Side-chain replacements in a nanobody designed against NapD

A histidine on a β-strand, with a glutamate two positions before it, marked the center of the site on the target, the chaperone NapD from Alphaproteobacteria. The structures and all effects on binding described here came from computational prediction, not from experiments.

Target sequence: MLNICGCLVHTMPEMTDSVIAAINEIEGGEVHAQEDGRIVVTVEDTETQRASEQIMDMHQIPGVLTVTLTYHHFEEMGASAPNLDQPTH

Starting nanobody sequence: QVQLVESGGGMVQPGGSLRLSCAASGFKFSHYSMSWVRRAPGKGPEWVSYISSSGKRTLYADSVKGRFTISRDNAKNTLYLQMNSLKPEDTALYYCAREGILPGSYDYWGQGTQVTVSS

Residues are numbered sequentially along each chain, not by an antibody scheme. At the start, the binder's three loops (CDR1, CDR2 and CDR3) gathered around target E30 to Q34, while its framework lay against the target's C-terminal tail. Each trial was made on the best design so far, called the baseline, and compared with it.

In trial 1, S53→M in CDR2 was computed to be unfavorable. The serine had hydrogen-bonded to target E30 and the backbone of target V31, whereas the variant could not be placed reliably. Methionine has no hydroxyl and was probably too bulky for this polar spot.

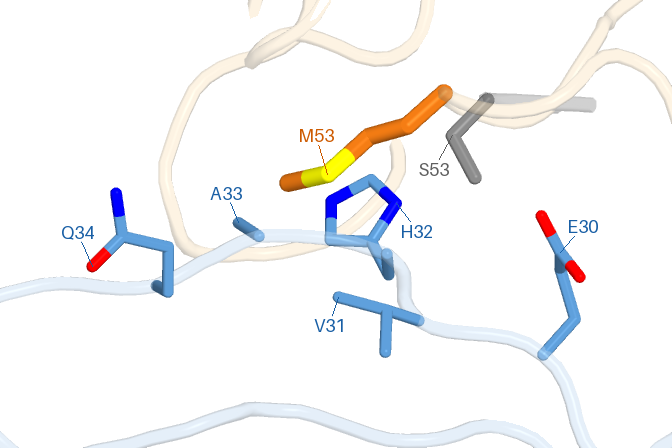
S53→M, with the old side chain in gray, the new one in orange and target residues E30 to Q34 in blue. In every panel, a dashed line is a polar contact in that particular model; the text goes by what most predictions agree on, which may be fewer bonds.

Trial 2 combined E99→T and I101→L in CDR3, and the modelled interface deteriorated. Binder E99 had rested on target H32, and I101 on target A33, Q34 and V40. No dependable arrangement emerged for the variant, and neither replacement could be blamed individually.

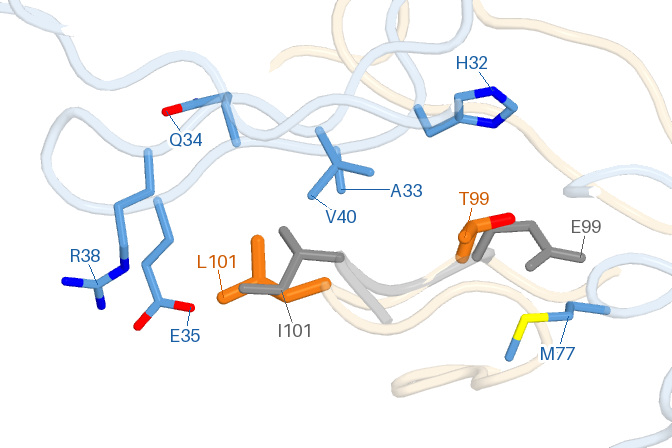
E99→T and I101→L near target H32, A33, Q34 and V40.

With F29→L in CDR1 and Y106→F in CDR3, trial 3 left the modelled interface essentially unchanged, and the starting design was retained. Position 29 had no consistent contact with the target in either form. Phenylalanine lay against target P82 as tyrosine had, suggesting that the hydroxyl was dispensable.

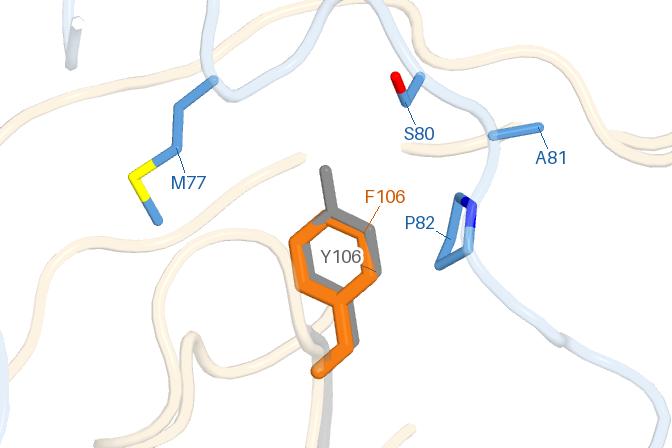
Y106→F beside target M77, S80, A81 and P82.

Trial 4 introduced S54→I in CDR2, and the modelled interface improved greatly. Isoleucine gave up serine's side-chain hydrogen bond to target E30 but kept the backbone bond and packed against target N24 and E30. Binder G55 and K56 gained backbone bonds to the same glutamate, although K56 lost its salt bridge to it. Nonpolar packing and a better-seated loop apparently outweighed the lost polar contacts. This design became the baseline.

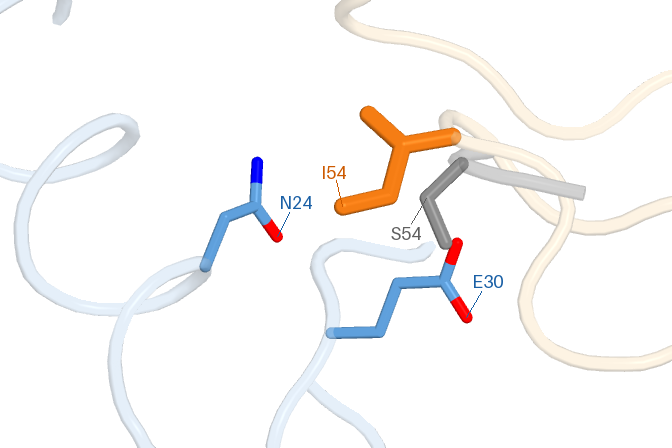
S54→I beside target N24 and E30.

Y108→Q in CDR3, tested in trial 5, was computed to be neutral and was not kept. The tyrosine had only grazed target T88, and glutamine found no lasting partner, so little seemed to depend on this ring.

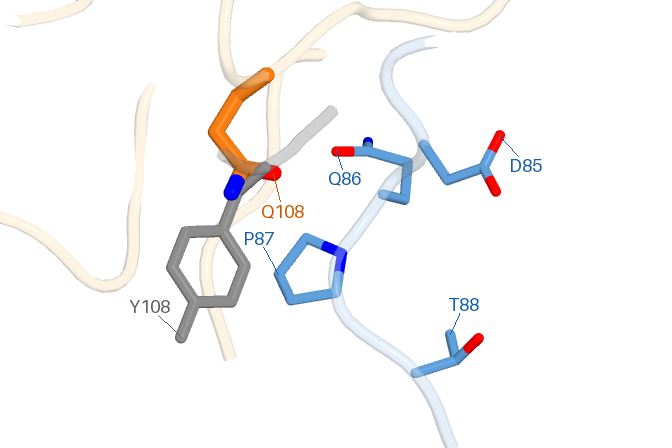
Y108→Q alongside target D85 to T88.

In trial 6, I101→E in CDR3 made the modelled interface deteriorate sharply. Isoleucine had covered target A33, Q34, E35 and V40. Glutamate retained only V40 of these and formed a salt bridge with target R38. The ion pair probably could not repay the lost packing and the cost of placing a charge on a partly nonpolar patch.

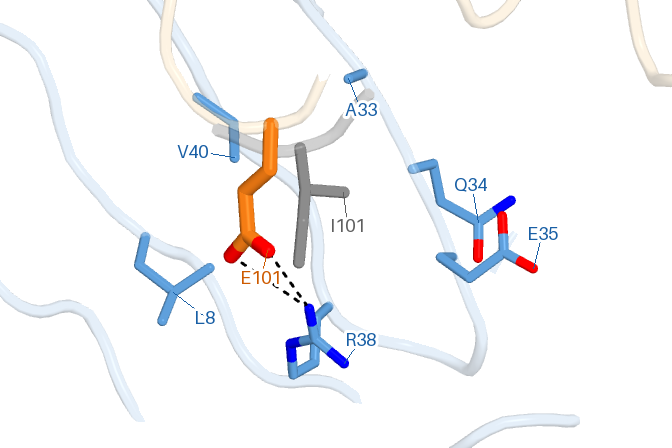
I101→E among target A33, Q34, E35, R38 and V40.

The CDR1 replacement H31→S in trial 7 was computed to be unfavorable. Histidine had reached target D17, I20 and Q34, hydrogen-bonding to the last. Serine merely touched Q34 and was probably too short to span the target's helix and strand.

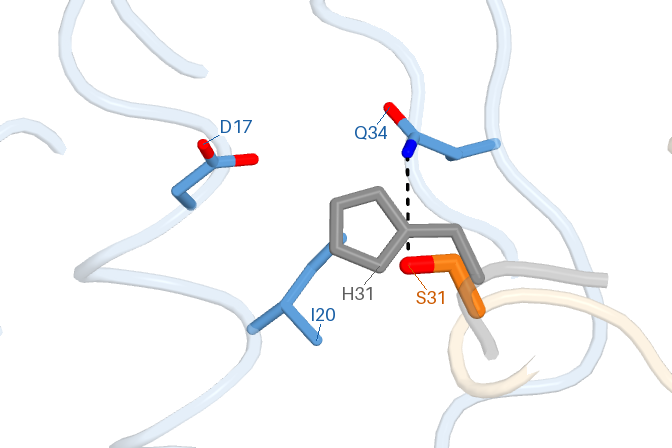
H31→S with target D17, I20 and Q34.

Trial 8, R57→K in CDR2, made no appreciable difference to the modelled interface, and arginine stayed. Lysine lost the packing against target I4 but preserved the salt bridge to target E44, suggesting that either positive side chain could serve.

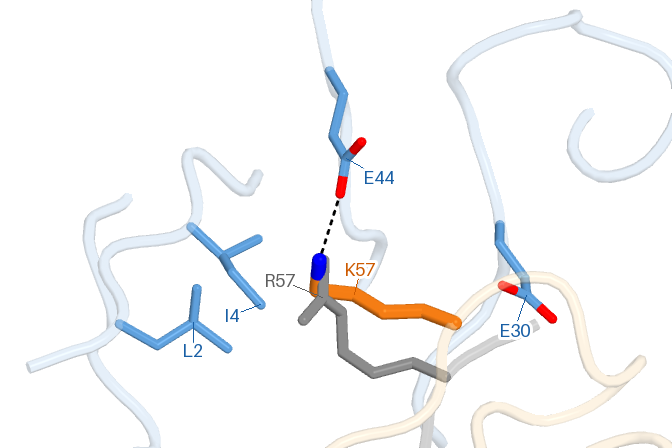
R57→K near target I4, E30 and E44.

Trial 9 paired S33→A in CDR1 with E99→S in CDR3 and was computed to be favorable. Both positions still lay against target H32. Alanine kept the backbone-to-backbone hydrogen bond with it while shedding the bonds made by serine's hydroxyl. Removing a negative charge near an acidic target may have helped, but the contacts did not explain the gain or apportion it. Both replacements entered the baseline.

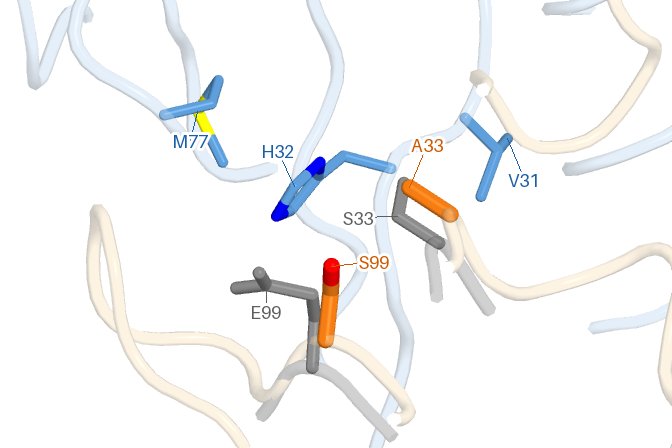
S33→A and E99→S around target V31, H32 and M77.

After I54→N in trial 10, the modelled interface deteriorated severely. Asparagine added a side-chain hydrogen bond to target E30 but no longer packed against target N24, and binder G55 and K56 lost hydrogen bonds to the target. As with serine, a polar group here seemed to seat CDR2 less well than isoleucine did.

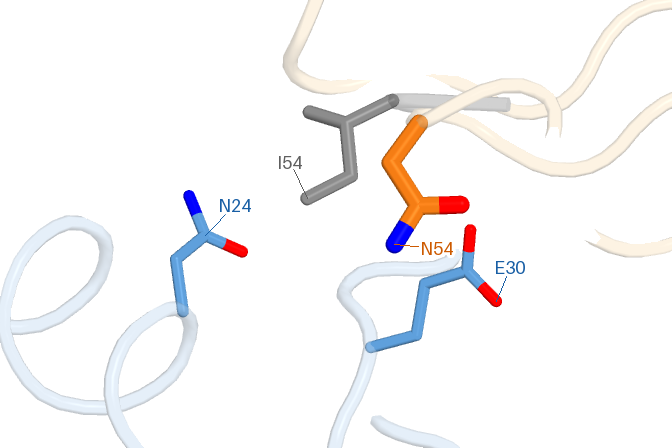
I54→N beside target N24 and E30.

In trial 11, K28→T in CDR1 was computed to be about neutral and was not adopted. The salt bridge to target D17 disappeared with nothing in its place. Ion pairs at an interface's rim compete with water, which may explain the indifference.

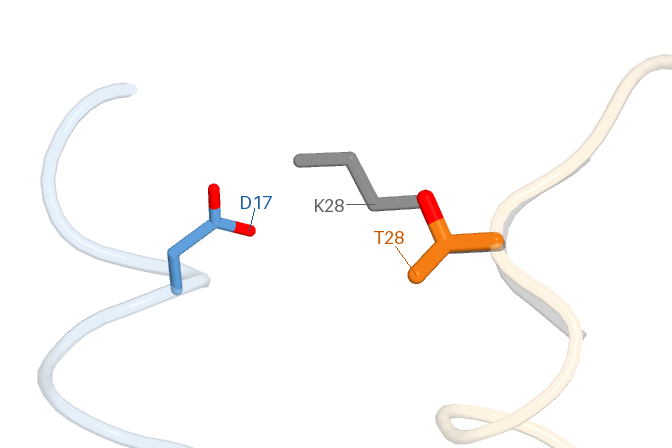
K28→T opposite target D17.

Trial 12 made the CDR2 replacement S52→G, which improved the modelled interface and was carried forward. Serine had hydrogen-bonded to target E30, whereas glycine scarcely met the target. However, binder S53 gained packing and a backbone-to-backbone bond with target V31, and binder R57 bonded to the backbone of target G28. Removing the side chain probably let the loop settle closer to the strand.

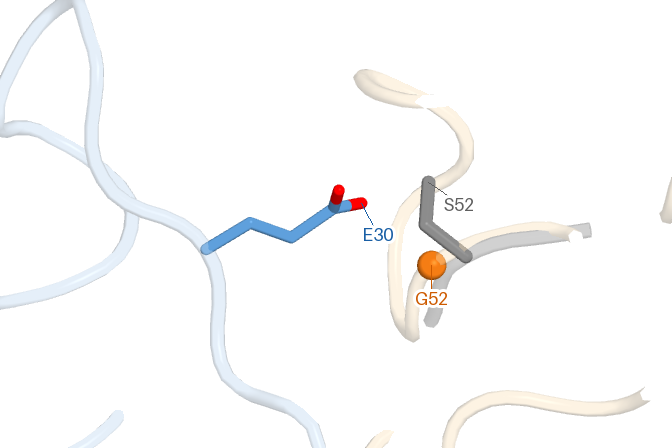
S52→G next to target E30.

Together, G100→R and P103→D in CDR3 were computed to be unfavorable in trial 13. Arginine bonded to target H32 only through its backbone, while aspartate lost proline's packing against target M77. The loss of that nonpolar contact was a plausible cause, although neither replacement was tested alone.

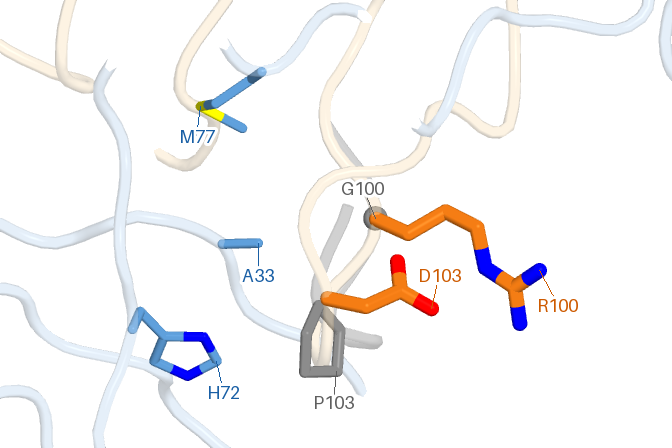
G100→R and P103→D near target A33, H72 and M77.

Trial 14 joined the reversion G52→S to P103→L, and the modelled interface deteriorated. Leucine extended the packing from target M77 to H32, V40 and H72. Serine regained its bond to target E30, but binder S53 lost its backbone pairing with target V31. This mirrored trial 12, though leucine may also have contributed.

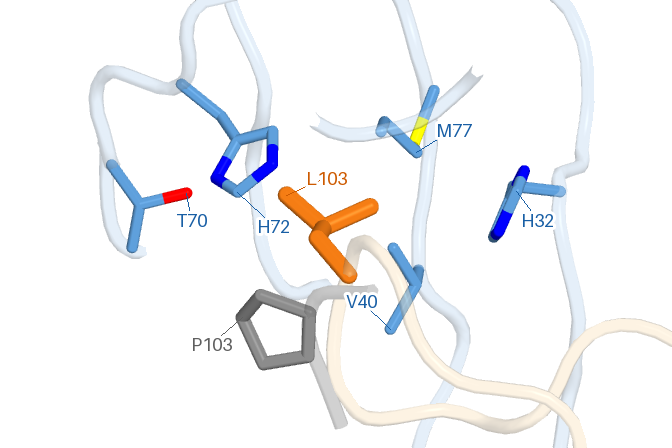
P103→L among target H32, V40, H72 and M77.

In trial 15, the reversion I54→S together with P103→L was computed to be unfavorable. Serine again exchanged packing against target N24 for a hydrogen bond to target E30, while leucine contacted target H32, V40, H72 and F74. Because leucine was only ever tested alongside the reversal of an earlier gain, its own effect remained unknown.

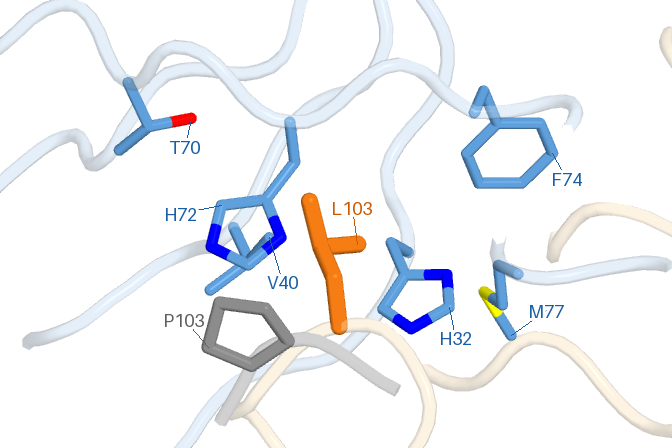
P103→L among target H32, V40, H72, F74 and M77.

G104→S in CDR3 left the modelled interface much as it was in trial 16, so glycine remained. Both residues only skimmed the target around M77 and S80, and the added hydroxyl found no steady partner.

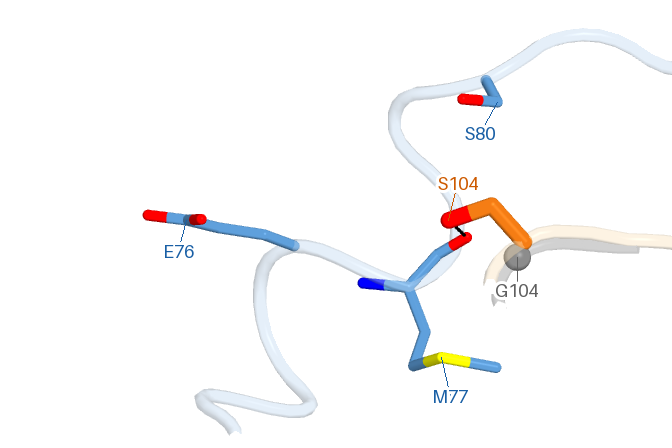
G104→S near target E76, M77 and S80.

With I54→Y and G104→T in trial 17, the modelled interface deteriorated. Tyrosine kept isoleucine's contacts with target N24 and E30, and threonine rested against target S80, so the contacts offered no explanation. The ring may have fitted less well, or threonine may have strained CDR3.

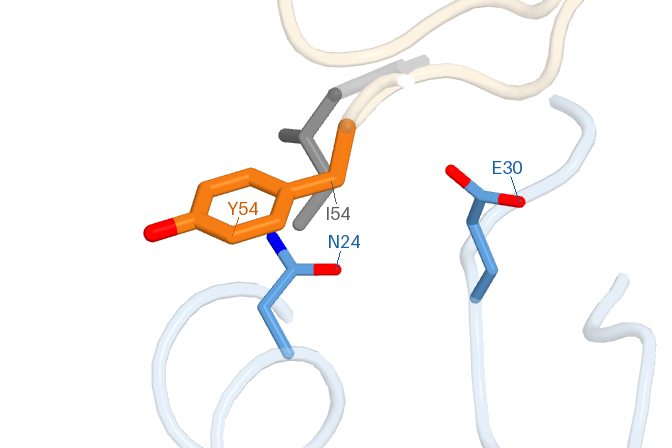
I54→Y beside target N24 and E30.

The best design overall was that of trial 12, carrying S33→A, S52→G, S54→I and E99→S. Its interface was predicted with confidence and was computed to be far more favorable than the starting one.

Final nanobody sequence: QVQLVESGGGMVQPGGSLRLSCAASGFKFSHYAMSWVRRAPGKGPEWVSYIGSIGKRTLYADSVKGRFTISRDNAKNTLYLQMNSLKPEDTALYYCARSGILPGSYDYWGQGTQVTVSS

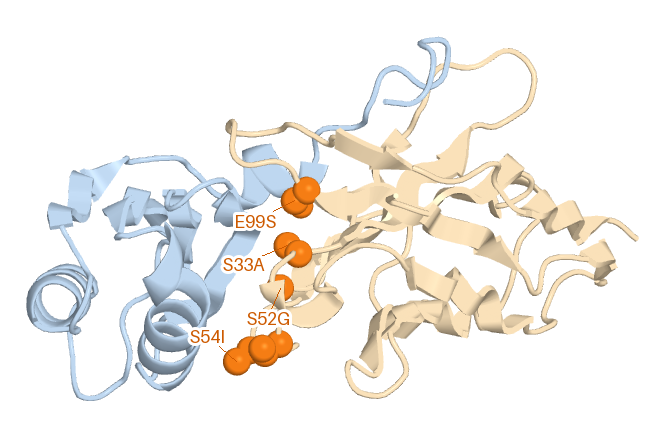
The final complex, with the target in pale blue, the binder in pale orange and the side chains that differ from the start as orange spheres.

The predictions favored a binder that hydrogen-bonded through its backbone to target E30, V31 and H32, with nonpolar packing on either side. In the binder, this meant isoleucine at 54 against target N24 and E30, glycine at 52, a small polar serine at 53, and isoleucine at 101 over target A33 and V40. They also favored histidine at 31 and, as a pair, small uncharged residues at 33 and 99 around target H32. Either positive side chain served at 57, and either tyrosine or phenylalanine at 106, while 28 and 108 tolerated the replacements tried. The framework contacts with the target's tail were never tested directly. The predictions disfavored small polar residues at 54, a negative charge at 101, bulk at 53 and shortening at 31, and an added side-chain hydrogen bond or salt bridge did not make up for lost packing at 54 or 101.